Nanobody design against a bacterial antibiotic biosynthesis monooxygenase

Target sequence: MITLNVFFQVNPAKRPAFLSLLNTMVQESNKETGCSFYQLWQCQNDENSYALIENWDDKAALSAHQKTPHWIAFNDAVNGYLTHDYDEHHYTEIAR

Starting nanobody, numbered sequentially along the chain: EVQLVESGGGLVQAGGSLRLSCVASGITFDDGFMAWYRQPPGNERDWVATIVLDDSTYADSVKGRFTVSRDNAKNTLYLQMNSLEPEDTATYYCWDALSSIWGQGTLVTVSS

Co-folded model of the target and the binder:
Amino acid sequence: MITLNVFFQVNPAKRPAFLSLLNTMVQESNKETGCSFYQLWQCQNDENSYALIENWDDKAALSAHQKTPHWIAFNDAVNGYLTHDYDEHHYTEIAR
Amino acid sequence: EVQLVESGGGLVQAGGSLRLSCVASGITFDDGFMAWYRQPPGNERDWVATIVLDDSTYADSVKGRFTVSRDNAKNTLYLQMNSLEPEDTATYYCWDALSSIWGQGTLVTVSS
């Protein structure tokens, strides 16, 4: 299992559009084979700071996700709603 | 059945303008996530512009020349293309996130 944490610092003026875009990503990504978790989280102390937390069964599932139309469209557009490009980190589970 | 139909493509001289339309049937538009893409002859499909709610973003190559807009009452997405260059020659596609569908494309040819 591969876990992704993706961090966004949102431009406050564009936050409603960012949230609408990410809601689409959450809805569509949860329909994908090999996706066991896909959720957007807001920082409790900064309403413009967000984390996307994702679990993929394996590298093949994650690779397939990155070829979907919704991922391509998200990846092309999302940085236009941020104060800087998003940060993405990949993890392997160590402890449960 | 859900369909997206692009139109408004054609042959235009460099420096000219075109407005593309994408009409949806079988769904009602709302302020959701839609985009324009283009595929130049012999090349991969490239991102052009995205609109979410009333906020749009553009690829660097088209900023200042292209404008995306939509009319939800007409279920229509628009791409206004000004100051066209030969490098803008491509088949243009619209995409709707909610239905996860592409249109059939409309060909734009820009001659020098």
């Amino acid at each position: 299992m591969i876990t992704l944490n993706v961090f966004f610092q949102v431009n406050p003026a564009k936050r409603p559009a960012f949230l609408s875009l990410l809601n689409t990503m959450v809805q569509e990504s949860n329909k994908e084979t090999g996706c066991s978790f896909y959720q957007l989280w807001q920082c409790q102390n900064d309403e413009n700071s967000y984390a996307l937390i994702e679990n993929w069964d394996d590298k093949a599932a994650l690779s397939a996700h990155q070829k979907t139309p919704h991922w391509i469209a998200f990846n092309d557009a999302v940085n236009g709603y941020l104060t800087h490009d998003y940060d993405e980190h990949h993890y392997t589970e160590i402890a449960r | 059945e859900v369909q997206l139909v692009e139109s408004g493509g054609g042959l235009v001289q460099a420096g000219g303008s075109l407005r593309l339309s994408c009409v949806a049937s079988g769904i009602t538009f709302d302020d959701g996530f839609m985009a324009w893409y283009r595929q130049p002859p012999g090349n991969e499909r490239d991102w052009v512009a995205t609109i979410v709610l009333d906020d749009s973003t553009y690829a660097d190559s088209v900023k200042g020349r292209f404008t995306v807009s939509r009319d939800n009452a007409k279920n229509t997405l628009y791409l206004q293309m000004n100051s066209l260059e030969p490098e803008d020659t491509a088949t243009y596609y619209c995409w709707d996130a909610l239905s996860s569908i592409w249109g059939q494309g409309t060909l734009v040819t820009v001659s020098s």

All structures and binding outcomes here are computed predictions, and none has been checked by experiment.

Round 1. W95N replaces a CDR3 tryptophan that rests against the target's Pro69, His70 and Ala73. Swapping it in is predicted to leave the nanobody a much weaker binder. Asn95 makes no lasting contact, and the binder's Phe33 loses the target's Phe74. A small polar amide probably cannot cover the surface that the broad indole ring does.

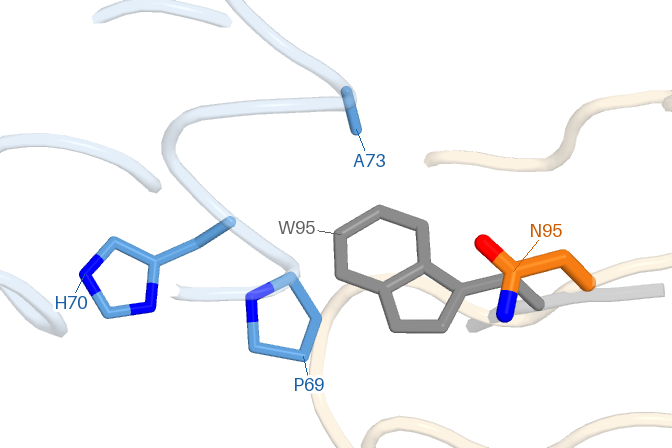
W95N beside the target's Pro69, His70 and Ala73, with the old side chain gray, the new one orange and target residues blue. The close-ups each come from a single predicted structure, whose polar contacts are dashed; the text follows the consensus of the predictions, so the two can differ.

Round 2. V52Y changes a CDR2 valine nestled among the target's Ala17, Ser20, Leu21 and Tyr81. Introduce it and what you get is a steep decline in predicted binding. The variant cannot be placed reliably on the target, likely because a tyrosine ring needs more room than these residues leave.

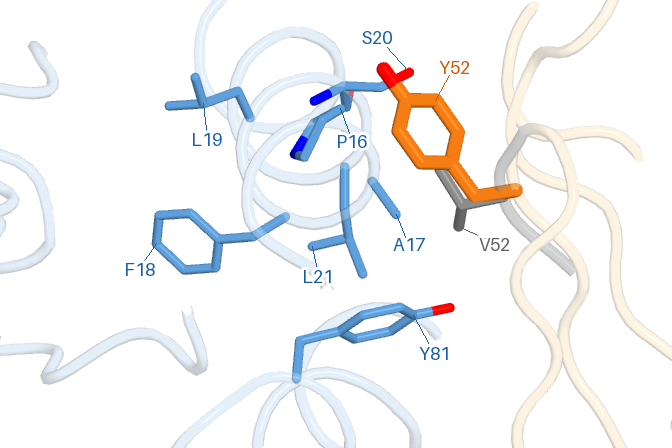
V52Y laid onto the earlier pose, near the target's Ala17, Ser20, Leu21 and Tyr81.

Round 3. T57R alters a CDR2 threonine lying against the target's Gly80 and Tyr81. It yields a binder expected to grip far less firmly than the working design, which is still the starting sequence. No dependable binding mode emerges. A long, charged arginine seems ill suited to this close approach to an uncharged patch.

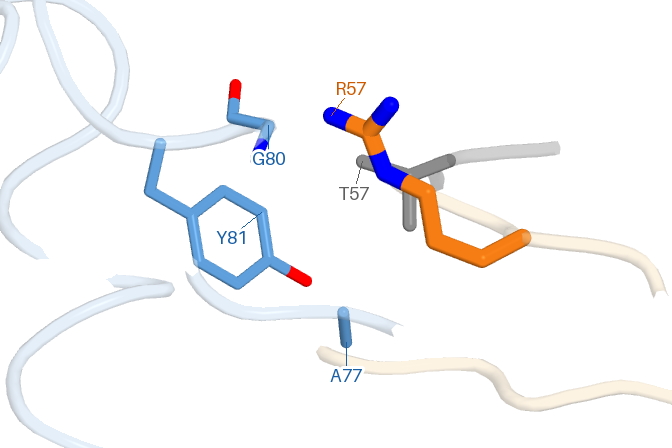
T57R with the target's Ala77, Gly80 and Tyr81.

Round 4. A97S adds a hydroxyl to a CDR3 alanine that only grazes the target's Thr24 and Glu28. Owing to this swap, the modelled complex weakens sharply. Ser97 grazes the same residues, while the binder's Phe33 loses the target's Phe74. These small contact changes do not explain so large a drop.

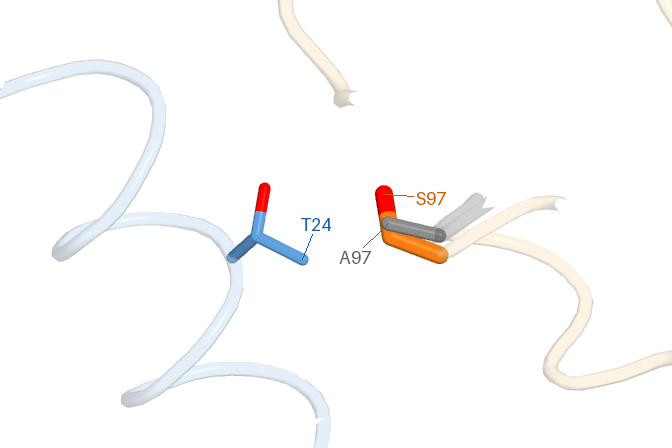
A97S near the target's Thr24.

Round 5. L53I and D55E come together in CDR2. Leu53 touches the target's Pro16, Ala17 and Ser20, while Asp55 meets Lys14 and Tyr81 and has a backbone hydrogen bond with the latter. Swapping in both is predicted to give a stronger binder, and the pair enters the working design. Ile53 keeps Pro16 and Ser20 but gives up Ala17, which Glu55 picks up while retaining the aspartate's contacts. The fit around Ala17 may be better, though this round cannot credit either swap alone.

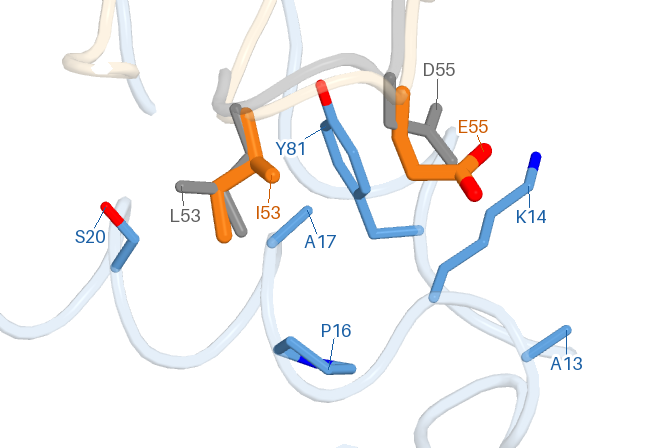
L53I and D55E with the target's Lys14, Pro16, Ala17, Ser20 and Tyr81.

Round 6. T57V trades a hydroxyl for a methyl on the threonine beside the target's Gly80 and Tyr81. Introduce it and predicted binding improves, so Val57 is carried forward. It keeps both contacts and adds the target's Ala77. Valine has nearly the shape of threonine, which suggests that the gain comes from presenting only nonpolar surface to this patch.

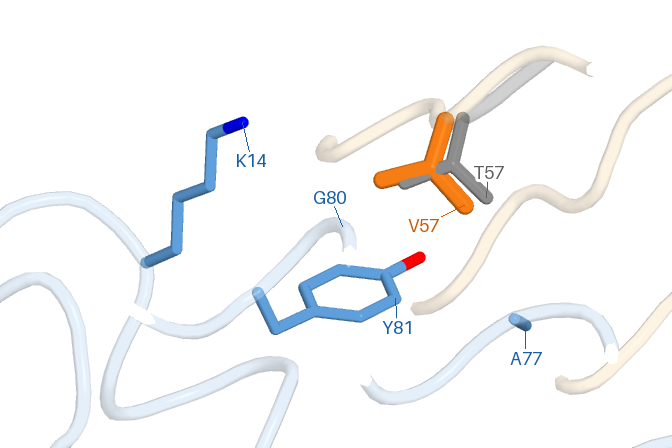
T57V with the target's Lys14, Ala77, Gly80 and Tyr81.

Round 7. V57S replaces that valine, now touching the target's Ala77, Gly80 and Tyr81. The resulting binder is expected to hold on much less firmly than the working design. Ser57 keeps only Ala77, and the binder's Val52 also loses Tyr81. In the framework, Tyr37 trades its hydrogen bond to the target's Asp76 for one to the Ala73 backbone, and Trp102 meets the target's Pro69. Serine is probably too small and polar to keep CDR2 seated against Tyr81.

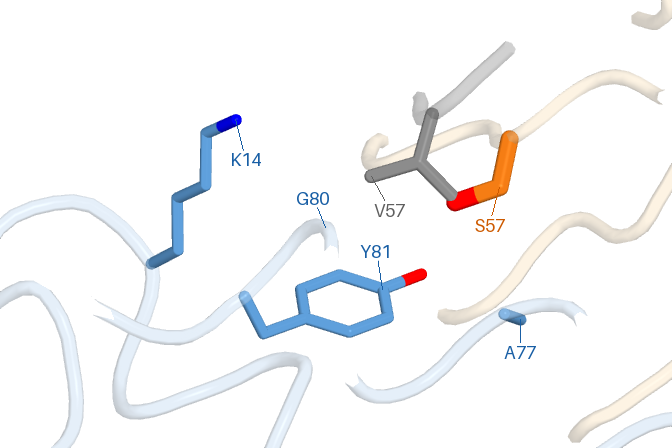
V57S with the target's Lys14, Ala77, Gly80 and Tyr81.

Round 8. F33W enlarges a CDR1 aromatic that, in the working design, touches the target's Leu21, Thr24 and Ala73. With this swap the modelled complex strengthens, and Trp33 is kept. It holds those contacts and also reaches the target's Met25 and Phe74. The larger ring likely fills more of the hydrophobic space between the two helices that carry these residues.

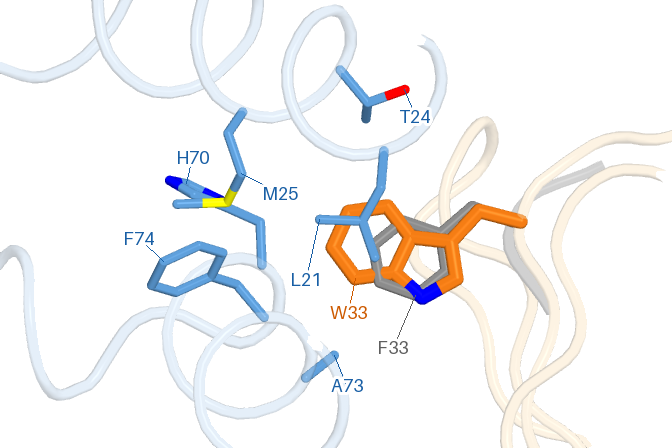
F33W among the target's Leu21, Thr24, Met25, Ala73 and Phe74.

Round 9. E55D and W95Q are made together. Glu55 contacts the target's Lys14, Ala17 and Tyr81, and Trp95 covers Pro69 and Ala73. Swapping in the pair leaves a far weaker binder by prediction, with no trustworthy placement on the target. Losing the indole would echo round 1, but this round alone cannot separate the two swaps.

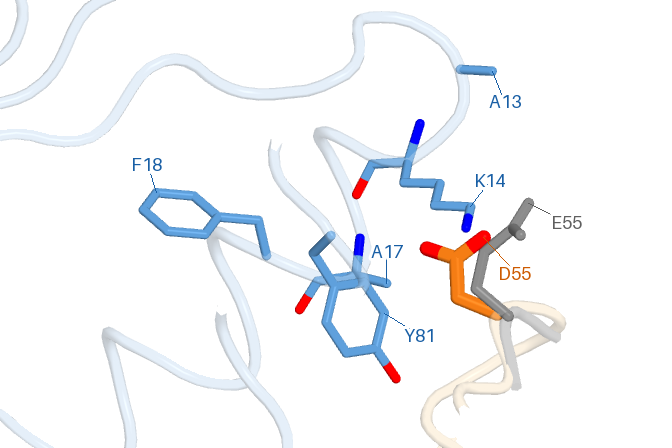
E55D laid onto the earlier pose, near the target's Lys14, Ala17 and Tyr81.

Round 10. E55Y puts an aromatic ring in place of the glutamate beside the target's Lys14, Ala17 and Tyr81. Introduce it and computed binding falls steeply. Tyr55 finds no stable partner, and the backbone hydrogen bond is gone. The site may need a negative charge near Lys14, or may not accommodate the ring.

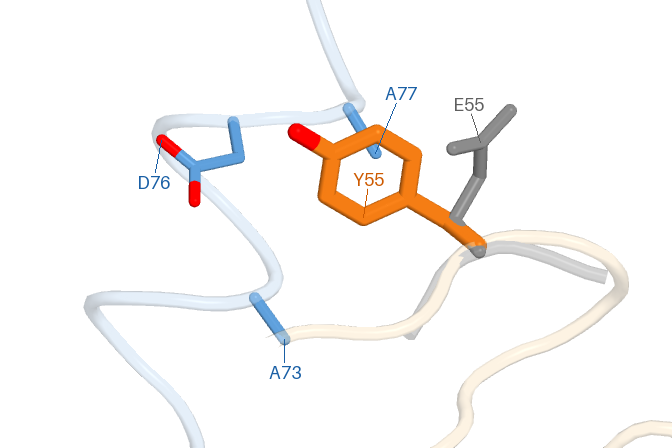
E55Y, with the old binder laid onto the new pose, and the target's Ala73, Asp76 and Ala77.

Round 11. V52T exchanges a methyl for a hydroxyl on the valine that now touches the target's Ala17, Leu21 and Tyr81. It yields a binder predicted to grip far less firmly than the working design. The nanobody shifts, and Thr52 has no persistent contact. The binder's Trp33, Tyr37 and Glu55 lose their packing with the target's Met25, Asp76 and Tyr81, respectively. Since size hardly changes, the likely cost is a polar group in a hydrophobic hollow.

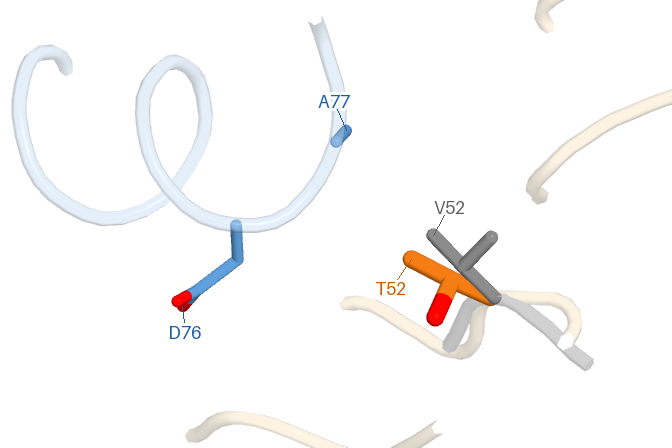
V52T, with the old binder laid onto the new pose, and the target's Asp76 and Ala77.

Round 12. E55D, alone this time, shortens the glutamate next to the target's Lys14, Ala17 and Tyr81. After this swap the modelled complex is about as strong as before, and the working design keeps Glu55. Asp55 makes the same contacts, including the backbone hydrogen bond, so either acid appears to serve. This points to W95Q as the main liability in round 9, and hints that L53I mattered more than D55E in round 5.

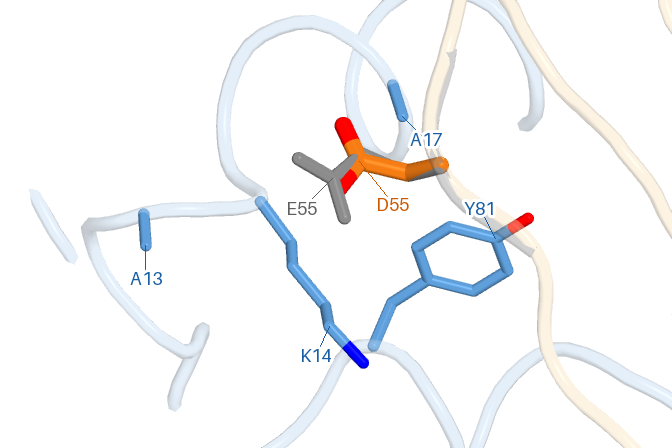
E55D with the target's Ala13, Lys14, Ala17 and Tyr81.

Round 13. I51Q changes a CDR2 isoleucine that just brushes the target's Tyr81, and W95Y changes the tryptophan over Pro69 and Ala73. Swapping in both is expected to leave a much weaker binder. The model settles on no credible arrangement. Tyrosine may cover too little surface, or glutamine may unsettle a position that usually faces the nanobody's core; the effects cannot be told apart.

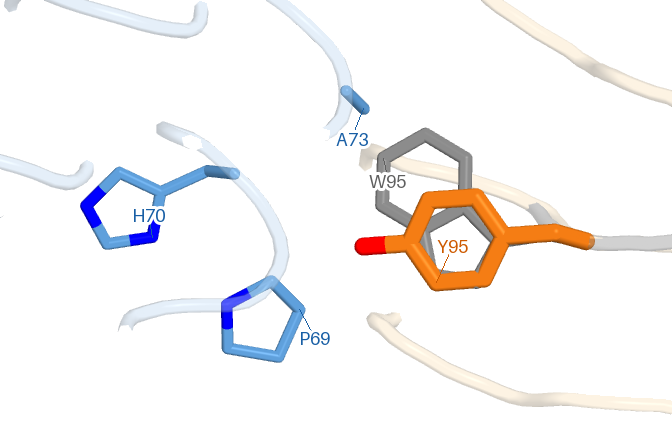
W95Y laid onto the earlier pose, near the target's Pro69, His70 and Ala73.

Round 14. T50M and V52M lengthen two CDR2 side chains. Thr50 touches the target's Ala77, and Val52 touches Ala17, Leu21 and Tyr81. Introduce the pair and what you get is a large predicted loss of binding. The complex has no well-defined geometry. Methionine is nonpolar, so crowding is a plausible cause, at either position or both.

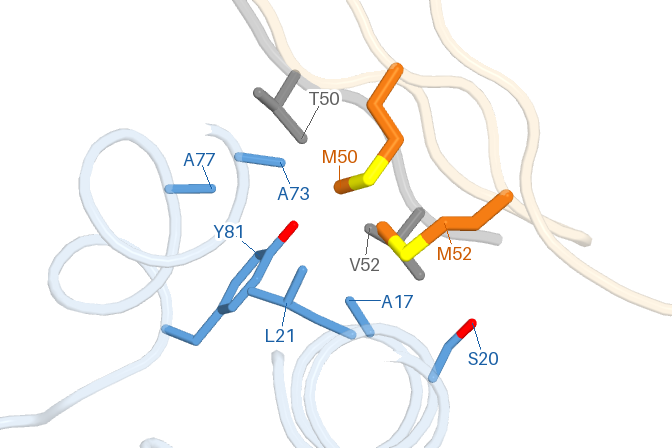
T50M and V52M with the target's Ala17, Ser20, Leu21, Ala73, Ala77 and Tyr81.

Round 15. T50F replaces the threonine against the target's Ala77, while E55Q neutralizes the glutamate by Lys14, Ala17 and Tyr81. Together they yield a binder whose computed grip is much looser than the working design's. Its position on the target is unresolved. The phenyl ring could collide with the helix around Ala77, and the amide could forfeit attraction to Lys14, but neither swap is tested alone.

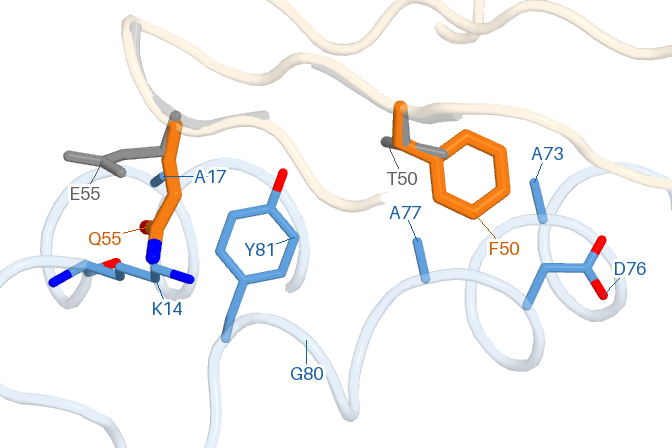
T50F and E55Q laid onto the earlier pose, near the target's Lys14, Ala17, Ala77 and Tyr81.

Round 16. I51V trims the isoleucine at the edge of the target's Tyr81, and E55M replaces the glutamate contacting Lys14, Ala17 and Tyr81. Owing to the pair, the predicted complex weakens greatly. No convincing docking is found. Removing the acid again accompanies a loss, although a contribution from Val51 cannot be excluded.

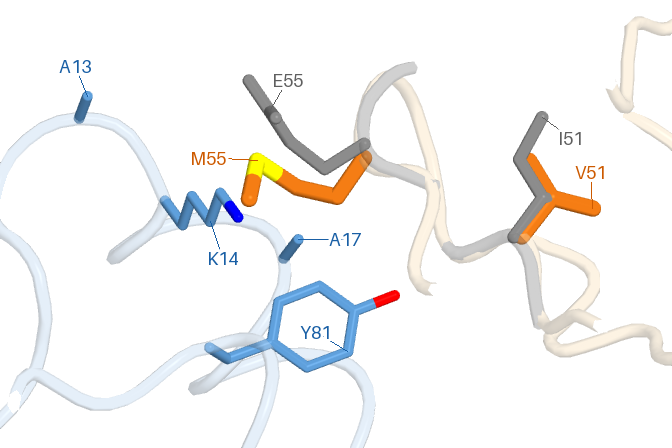
I51V and E55M laid onto the earlier pose, near the target's Ala13, Lys14, Ala17 and Tyr81.

Round 17. V57W enlarges the valine against the target's Ala77, Gly80 and Tyr81. Swapping it in is predicted to leave a far weaker binder. The variant has no reliable bound position. Hydrophobicity alone does not seem enough here, as the indole, like arginine earlier, is probably too large for the gap.

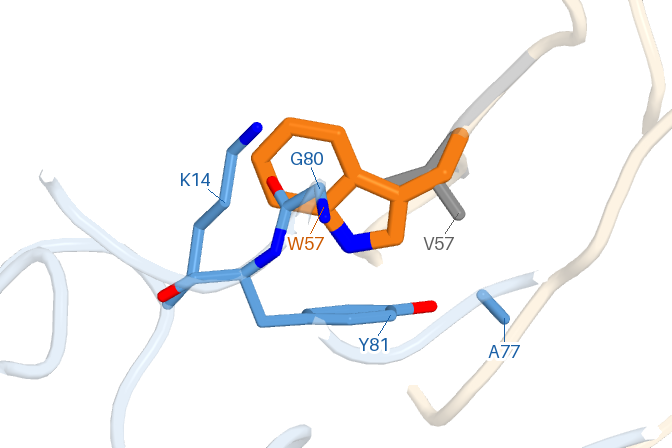
V57W laid onto the earlier pose, near the target's Lys14, Ala77, Gly80 and Tyr81.

The best design overall comes from round 8 and carries F33W, L53I, D55E and T57V. It is predicted to bind far better than the starting nanobody, through a confidently modelled interface.

Final sequence: EVQLVESGGGLVQAGGSLRLSCVASGITFDDGWMAWYRQPPGNERDWVATIVIDESVYADSVKGRFTVSRDNAKNTLYLQMNSLEPEDTATYYCWDALSSIWGQGTLVTVSS

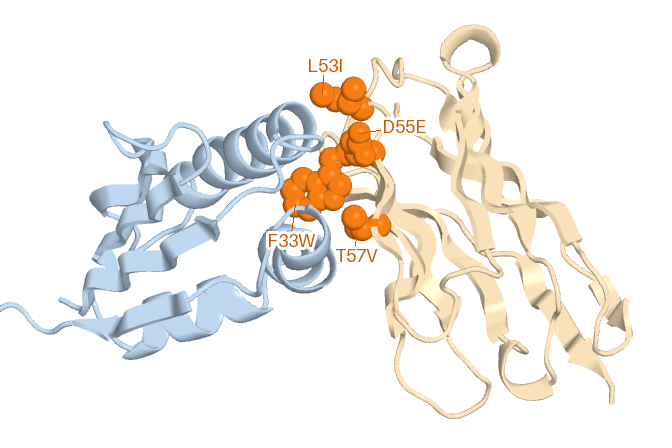
The whole final complex, with the target pale blue, the binder pale orange and the side chains that differ from the start as orange spheres.

The predictions favor large aromatics at two binder positions on this mostly helical face: Trp33 against the target's Leu21, Thr24, Met25, Ala73 and Phe74, and Trp95 over Pro69 and Ala73. In CDR2 they favor compact, branched, nonpolar side chains: Val52 against the target's Ala17, Leu21 and Tyr81, Val57 against Ala77, Gly80 and Tyr81, and, on less direct evidence, Ile53 by Pro16 and Ala17. Position 55 does best with an acid, Asp or Glu, near the target's Lys14 and Tyr81. The binder's framework residues Tyr37 and Trp47, never varied, meet the target's Asp76, with Tyr37 forming a hydrogen bond and Trp47 also reaching Ala77.

The predictions argue against added bulk or polarity at binder positions 52 and 57, against giving up Trp95 or the acid at 55, and against serine at 97, though the reason there is unclear. Thr50, beside the target's Ala77, and Ile51 are best left alone for now, with the caveat that their replacements fared poorly only in combination with other swaps.